Interviewer: The target is 4-carboxymuconolactone decarboxylase: MTEDERYAAGLEVRRAVLGDKHVNRSLDNRTALTDEFQNLITRYAWGEIWTRPGLPRHTRSLLTIAMMVSLNRSEELALHLRAAKNNGVTRDEIKEVLMQTAIYAGVPAANSAFHLAQKVFDEMDADTGA

The starting nanobody, numbered sequentially along its chain: DVQLVESGGGVVQPGGSLRLSCVASGYTSSIILIGWYRQAPGKEREKVAHIDITGYIDYADSAKGRFTISRDESKNTVYLQMNSLRPEDTAAYYCRALTLYRPSNYWGQGTLVTVSS

The predicted pose of the binder on its target:
């Protein structure tokens, strides 16, 4: 696999996982400062790791949510909570992951994550007119 | 080392159609995104439509339903079919390519589209 092929595979996966709006914004916002870093992300996060057959996208999405809670990365957590449906992750499964983080990342982190998840779900429901 | 040459602009009546062409040459295998921007007098340059390396097509809201972007890979050419043209579509239309390697951003010279009422 060439580096150009890795980029193409990564961009396809990035769209499937994070959604077209997010990827379009990322492509539109490239600058001389950030363009090579974006190439690295697309090639190696998305083209190399997220394409590995050992875990499905569903499982990788759950793992990523747990890591964003544990690392206190609220902006990235919100992104991956919103993206979870693209990977076949249900809201009940998100609840189970957040319950797990209460034990292994701490109750305060999990509590903040539950508040953020409620906010994101409410926003998504408002966007669809439900 | 990518060169972009646009053609197909002109004067057309409201409701009319034009097809713009952009021929890419040089190191075209490095292109990850190619498409069209436009700039009306006194306005900022704005996206019209893109095709990325995966084949995904992104249209600006103003272009949806009226404009169609397509690519002929054998000719390294990207087309913009513009239908139901309106006076507000009057602008210079630019082909843009984004590449993986620096310099990463390439523009054509532009082709003028005038929709006169």
């Amino acid at each position: 696999m060439t580096e150009d092929e890795r980029y193409a595979a990564g961009l396809e996966v990035r769209r499937a996982v994070l959604g077209d709006k997010h990827v379009n914004r990322s492509l539109d916002n490239r600058t001389a400062l950030t363009d090579e870093f974006q190439n690295l992300i697309t090639r190696y996060a998305w083209g190399e790791i997220w394409t590995r057959p050992g875990l499905p996208r569903h499982t990788r999405s759950l793992l990523t949510i747990a890591m964003m809670v544990s690392l206190n990365r609220s902006e990235e957590l919100a992104l991956h909570l919103r993206a979870a449906k693209n990977n076949g992750v249900t809201r009940d499964e998100i609840k189970e992951v957040l319950m797990q983080t209460a034990i292994y990342a701490g109750v305060p982190a999990a509590n903040s994550a539950f508040h953020l998840a409620q906010k994101v779900f409410d926003e998504m429901d408002a966007d669809t007119g439900a | 080392d990518v060169q972009l040459v646009e053609s197909g602009g002109g004067v057309v009546q409201p409701g009319g159609s034009l097809r713009l062409s952009c021929v890419a040459s040089g190191y075209t295998s490095s292109i990850i995104l190619i498409g069209w921007y436009r700039q009306a007098p006194g306005k900022e340059r704005e996206k019209v439509a893109h095709i990325d390396i995966t084949g995904y097509i992104d249209y600006a809201d103003s272009a949806k339903g009226r404009f169609t972007i397509s690519r002929d890979e054998s000719k390294n050419t990207v087309y913009l079919q513009m239908n139901s043209l309106r006076p507000e579509d009057t602008a210079a239309y630019y082909c843009r390519a984004l590449t993986l390697y620096r310099p990463s951003n390439y523009w054509g010279q532009g082709t003028l589209v005038t929709v006169s009422s």

Designer: All structures and binding outcomes here are computed, not measured.

Interviewer: Round one pairs I32Q with D58Q. In CDR1, Ile32 packs against target Tyr7; in CDR2, Asp58 hydrogen-bonds to target Asn24. Is this favourable for binding?

Designer: No, it is predicted to be strongly unfavourable, with no reliable binding pose. Glutamine may be too polar for the Tyr7 contact, but either edit could be responsible.

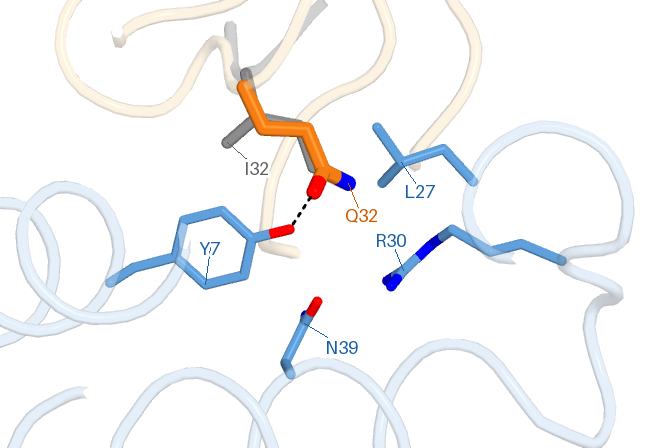
I32Q near target Tyr7, Leu27, Arg30 and Asn39, with the old side chain gray, the new one orange and target residues blue. Dashes in these pictures mark polar contacts in a single prediction; the text counts only contacts that most of the models share.

Interviewer: Does L98I improve on the reference, our best design so far? Leu98, in CDR3, grazes target Leu27 and Arg30.

Designer: The predictions are roughly equal, so the reference stays. Isoleucine rests against Arg30, apparently adding little.

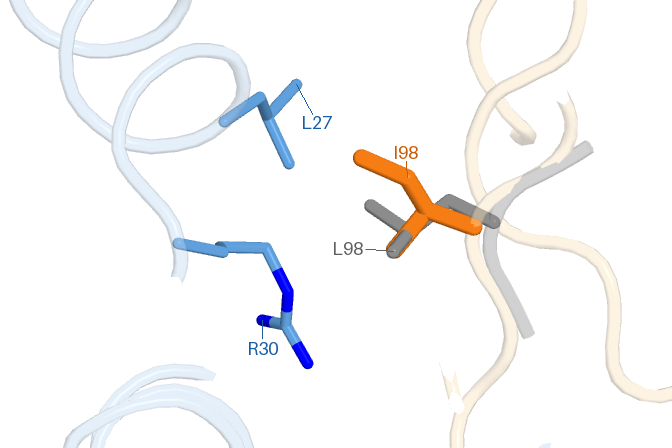
L98I beside target Leu27 and Arg30.

Interviewer: What is the net effect of I32Q with Y101I? Ile32 contacts target Tyr7, and CDR3's Tyr101 hydrogen-bonds to target Asp4.

Designer: A large predicted loss, again without a credible pose. The shared edit casts suspicion on I32Q, though nothing isolates it.

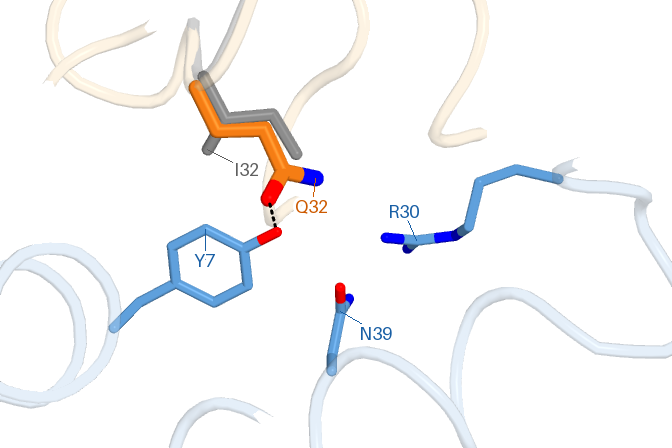
I32Q near target Tyr7, Arg30 and Asn39.

Interviewer: How would you classify I53V? Ile53, in CDR2, lies against target Tyr7 and Ala8.

Designer: As affinity-enhancing in the model, and it becomes the reference. The smaller valine keeps both contacts, perhaps fitting the helix more comfortably. Binder Tyr27 and Tyr101 gain hydrogen bonds to target Asp4 and Arg43, respectively, while binder Ser104 loses its bond to target Asp35.

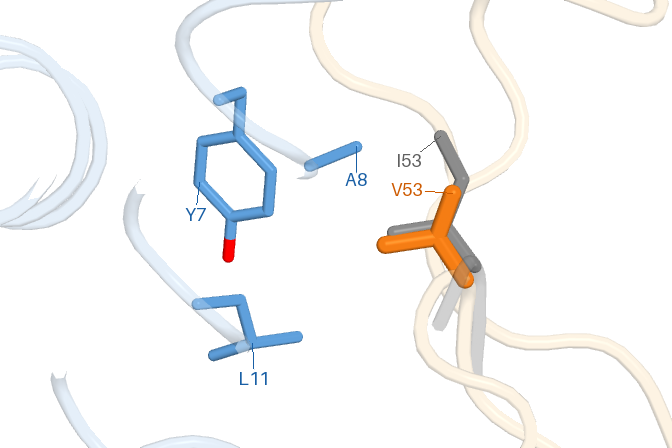
I53V beside target Tyr7, Ala8 and Leu11.

Interviewer: Are L33Y and S104G favourable together? Leu33, in CDR1, has no stable contact, and Ser104, in CDR3, only brushes target Asp35.

Designer: Yes, the prediction is favourable, and both carry forward. Tyr33 lays its ring on target Leu27 and hydrogen-bonds to target Asp28, while Gly104 remains peripheral. CDR2 gains contacts with target Asp20 and Asn24, though some elsewhere disappear. Tyrosine is the likelier contributor.

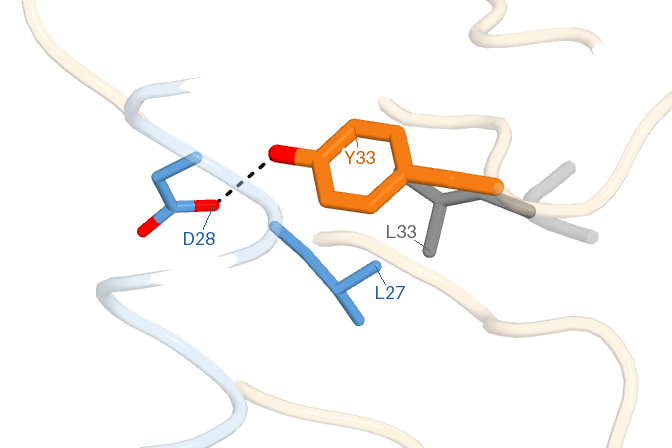
L33Y beside target Leu27 and Asp28.

Interviewer: Is D52E with N105L an improvement? CDR2's Asp52 packs on target Leu11 and forms a salt bridge with target Arg15. CDR3's Asn105 has no regular partner.

Designer: No, a large predicted step backward. Glu52 keeps the bridge but contacts target Leu27 instead of Leu11, and Leu105 meets target Thr31. Binder His50, Val53 and Thr54 all lose packing, suggesting that CDR2 is displaced.

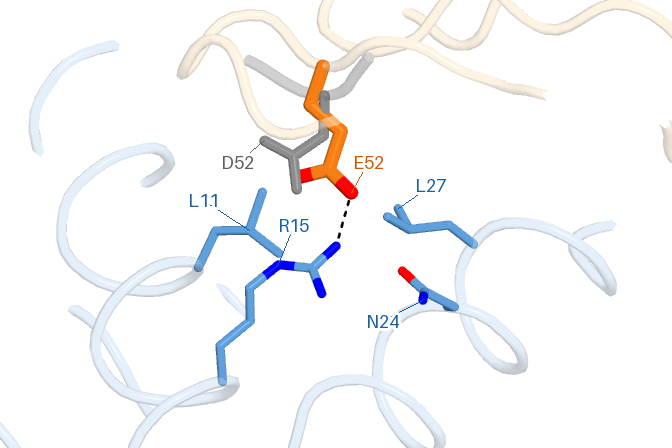
D52E among target Leu11, Arg15, Asn24 and Leu27.

Interviewer: What is the net effect of V53I and Y101V? Val53 touches target Tyr7 and Ala8, and Tyr101 bonds to target Asp4.

Designer: No net effect is predicted, so neither is kept. Ile53 makes the same contacts, and Val101 makes no lasting ones. Tyr101's hydrogen bond therefore looks dispensable.

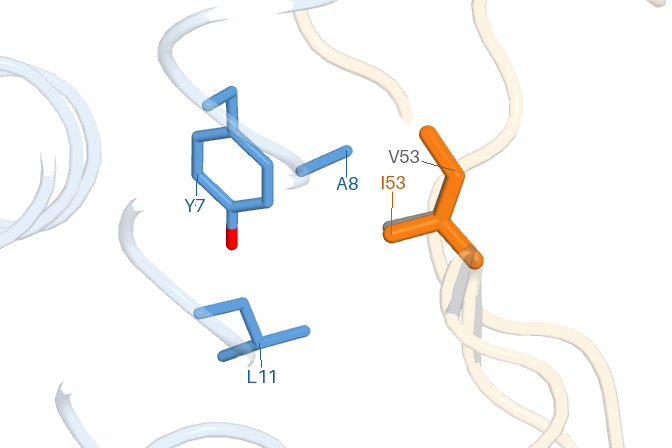
V53I beside target Tyr7, Ala8 and Leu11.

Interviewer: Classify V53A with Y56D. Val53 sits on target Tyr7 and Ala8. CDR2's Tyr56 packs against target Arg15 and Asp20, hydrogen-bonding to the latter.

Designer: Strongly affinity-reducing by prediction, with no dependable pose. Both edits remove packing surface, and the new aspartate might repel Asp20.

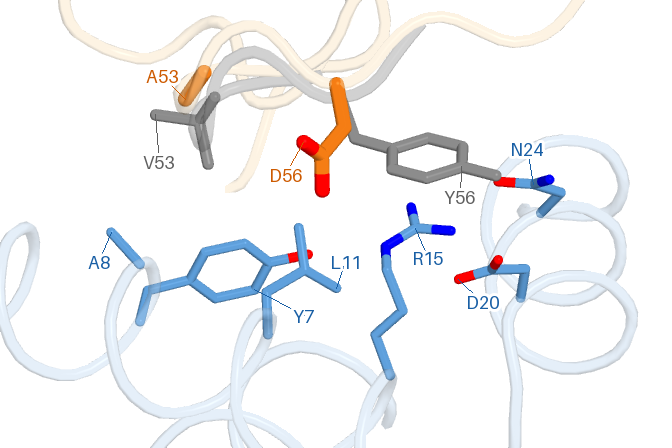
Y56D and V53A laid onto the earlier design's pose, near target Tyr7, Ala8, Leu11, Arg15, Asp20 and Asn24.

Interviewer: Is D52E favourable alone? Asp52 still contacts target Leu11 and Arg15.

Designer: No, it is computed to be unfavourable. The salt bridge survives, but the packing again moves to target Leu27. Binder Val53 loses target Ala8, and binder Tyr56 trades its bond to target Asp20 for others. With charge unchanged, the extra methylene probably disturbs the loop's fit.

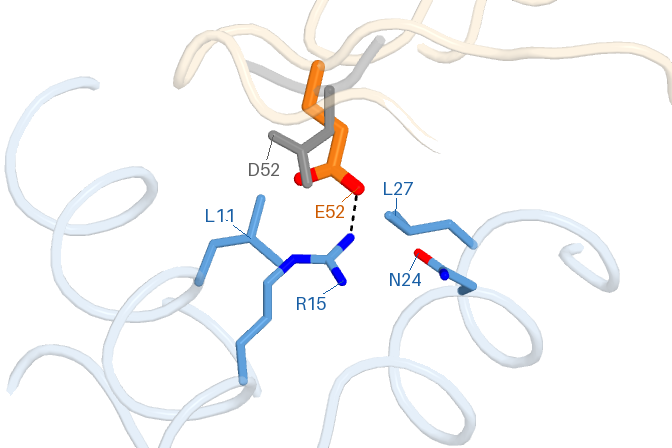
D52E among target Leu11, Arg15, Asn24 and Leu27.

Interviewer: Does I57T improve on the reference? Ile57, in CDR2, makes no consistent target contact.

Designer: No, it is a predicted step backward. Threonine makes none either, so the contacts offer no explanation.

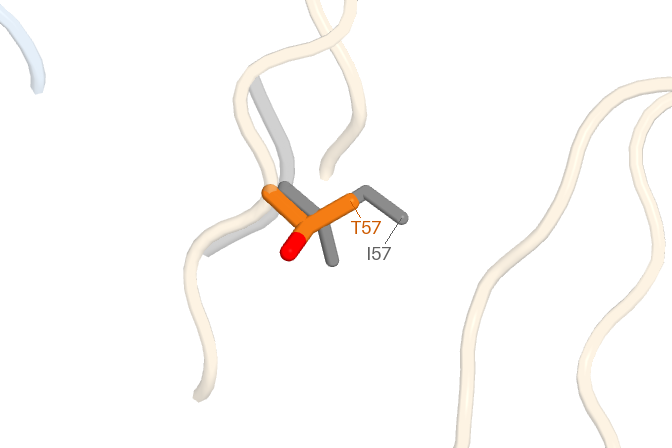
I57T, with no target residue close enough to draw.

Interviewer: What is the net effect of N105L alone, replacing an asparagine with no regular partner?

Designer: A net loss in predicted binding, even though leucine packs against target Arg30, Thr31 and Asp35. Covering polar groups may carry a cost, but that is uncertain.

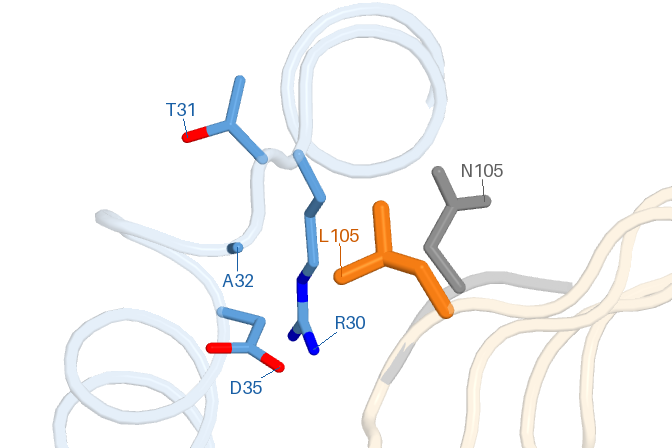
N105L near target Arg30, Thr31, Ala32 and Asp35.

Interviewer: Classify D52E, D58W, L100Y and R102L together. Asp52 contacts target Leu11 and Arg15, and Asp58 bonds to target Asn24. In CDR3, Leu100 packs on target Asp4, Tyr7 and Asn39, and Arg102 pairs with target Glu36.

Designer: Strongly affinity-reducing in the model, and no convincing pose emerges. Added bulk and the removal of Arg102's charge could both contribute, on top of D52E.

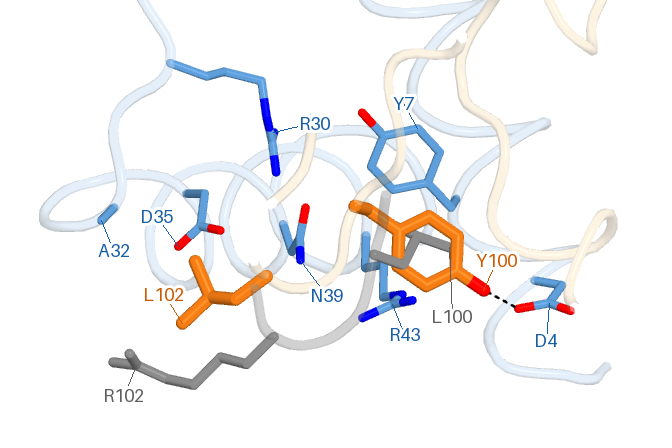
L100Y and R102L near target Asp4, Tyr7, Arg30, Ala32, Asp35, Asn39 and Arg43.

Interviewer: Is Y33I favourable? Tyr33 rests on target Leu27 and bonds to target Asp28.

Designer: No, it is predicted to be very unfavourable. Isoleucine still touches Leu27 but cannot make the hydrogen bond, and CDR2 loses the contacts with target Asp20 and Asn24 that arrived with Tyr33. The tyrosine seems to steady that whole region.

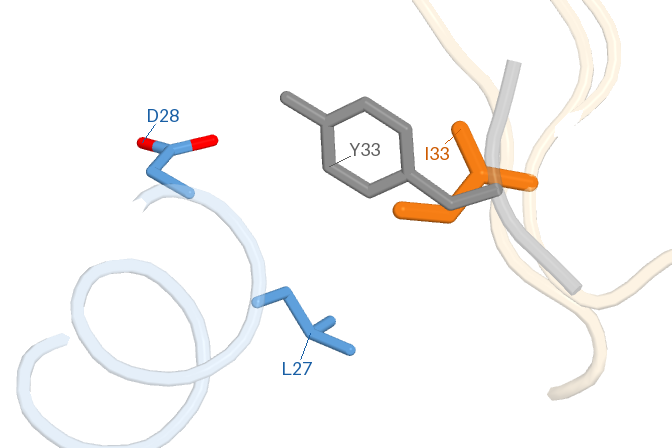
Y33I beside target Leu27 and Asp28.

Interviewer: Are S29G and I32L an improvement? CDR1's Ser29 skims target Asp4, and Ile32 packs against target Tyr7.

Designer: No, a step backward by prediction. Gly29 stays marginal, Leu32 keeps Tyr7, and binder Ser30 gains bonds to Asp4. However, binder Leu100 loses Tyr7 and its backbone bond to target Asn39. Leucine's different branching might unsettle it, though glycine could also matter.

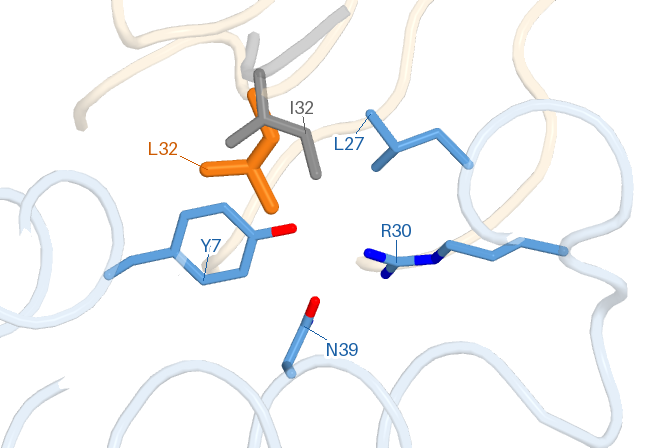
I32L near target Tyr7, Leu27, Arg30 and Asn39.

Interviewer: What is the net effect of D52N, D58T, Y101F and R102Y? The original residues engage target Arg15, Asn24, Asp4 and Glu36, respectively.

Designer: A large predicted loss, with no trustworthy pose. Removing the charges behind two salt bridges is a plausible cause, but the edits cannot be separated.

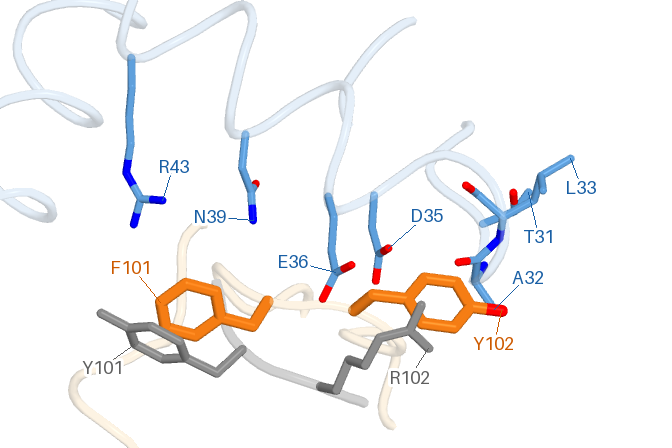
Y101F and R102Y laid onto the earlier design's pose, near target Thr31, Ala32, Leu33, Asp35, Glu36, Asn39 and Arg43.

Interviewer: Classify I31L, L98I, Y101R and N105L together. CDR1's Ile31 and CDR3's Asn105 lack stable contacts, Leu98 now packs on target Leu27 and Arg30, and Tyr101 bonds to target Asp4.

Designer: Affinity-enhancing in the predictions, so all four are kept. Ile98 contacts Arg30, and Leu105 covers target Arg30, Thr31 and Asp35, while Leu31 and Arg101 find no steady partner. Binder Ser30 gains a bond to Asp4 and framework Tyr37 one to the backbone of target Asp28, though binder Leu100 loses its backbone bond. Alone, L98I is neutral and N105L harmful in the model, so they may cooperate around Arg30, or the other edits may supply the gain.

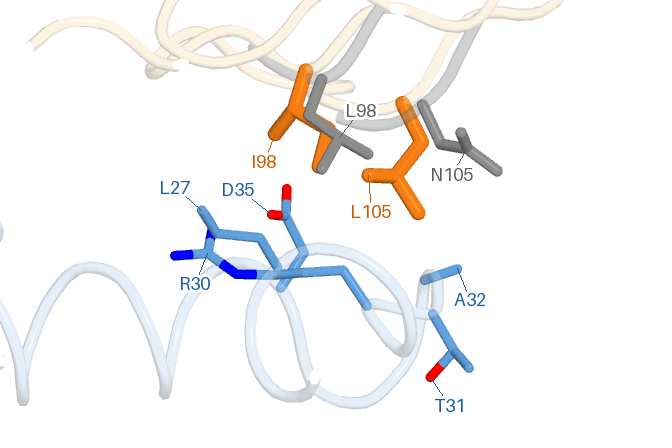
L98I and N105L near target Leu27, Arg30, Thr31, Ala32 and Asp35.

Interviewer: Which design is best overall?

Designer: That last one, carrying I31L, L33Y, I53V, L98I, Y101R, S104G and N105L. Its modelled interface is confident, and its predicted binding is far better than the starting design's.

The final sequence: DVQLVESGGGVVQPGGSLRLSCVASGYTSSLIYIGWYRQAPGKEREKVAHIDVTGYIDYADSAKGRFTISRDESKNTVYLQMNSLRPEDTAAYYCRAITLRRPGLYWGQGTLVTVSS

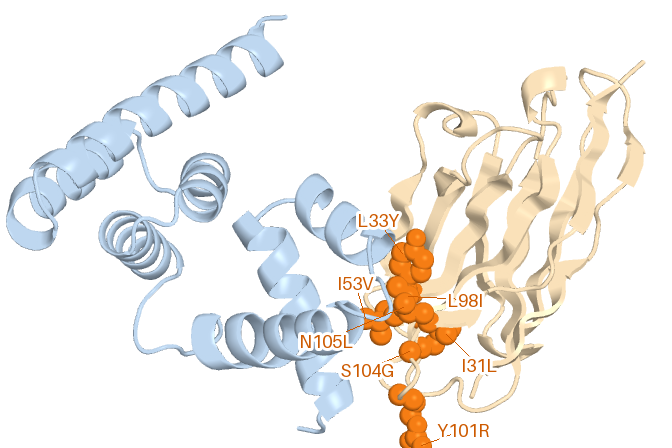
The final complex, with the target pale blue, the binder pale orange and side chains differing from the start as orange spheres.

Interviewer: What does this target want from a binder?

Designer: The predictions favor compact hydrophobic side chains around target Tyr7, supplied by binder Ile32, Val53 and Leu100. They favor tyrosine at binder position 33, spanning target Leu27 and Asp28, and a short acid at 52, facing target Arg15. The best design also keeps binder Tyr56 on target Asp20, Asp58 on target Asn24 and Arg102 on target Glu36, although these are only ever changed in combinations. Binder position 101 appears tolerant, while leucine at 105 is favored only alongside other edits.

The predictions argue against lengthening Asp52, swapping Tyr33 for an aliphatic residue or putting threonine at 57. More tentatively, they discourage a polar side chain at 32 and removing several charged contacts at once.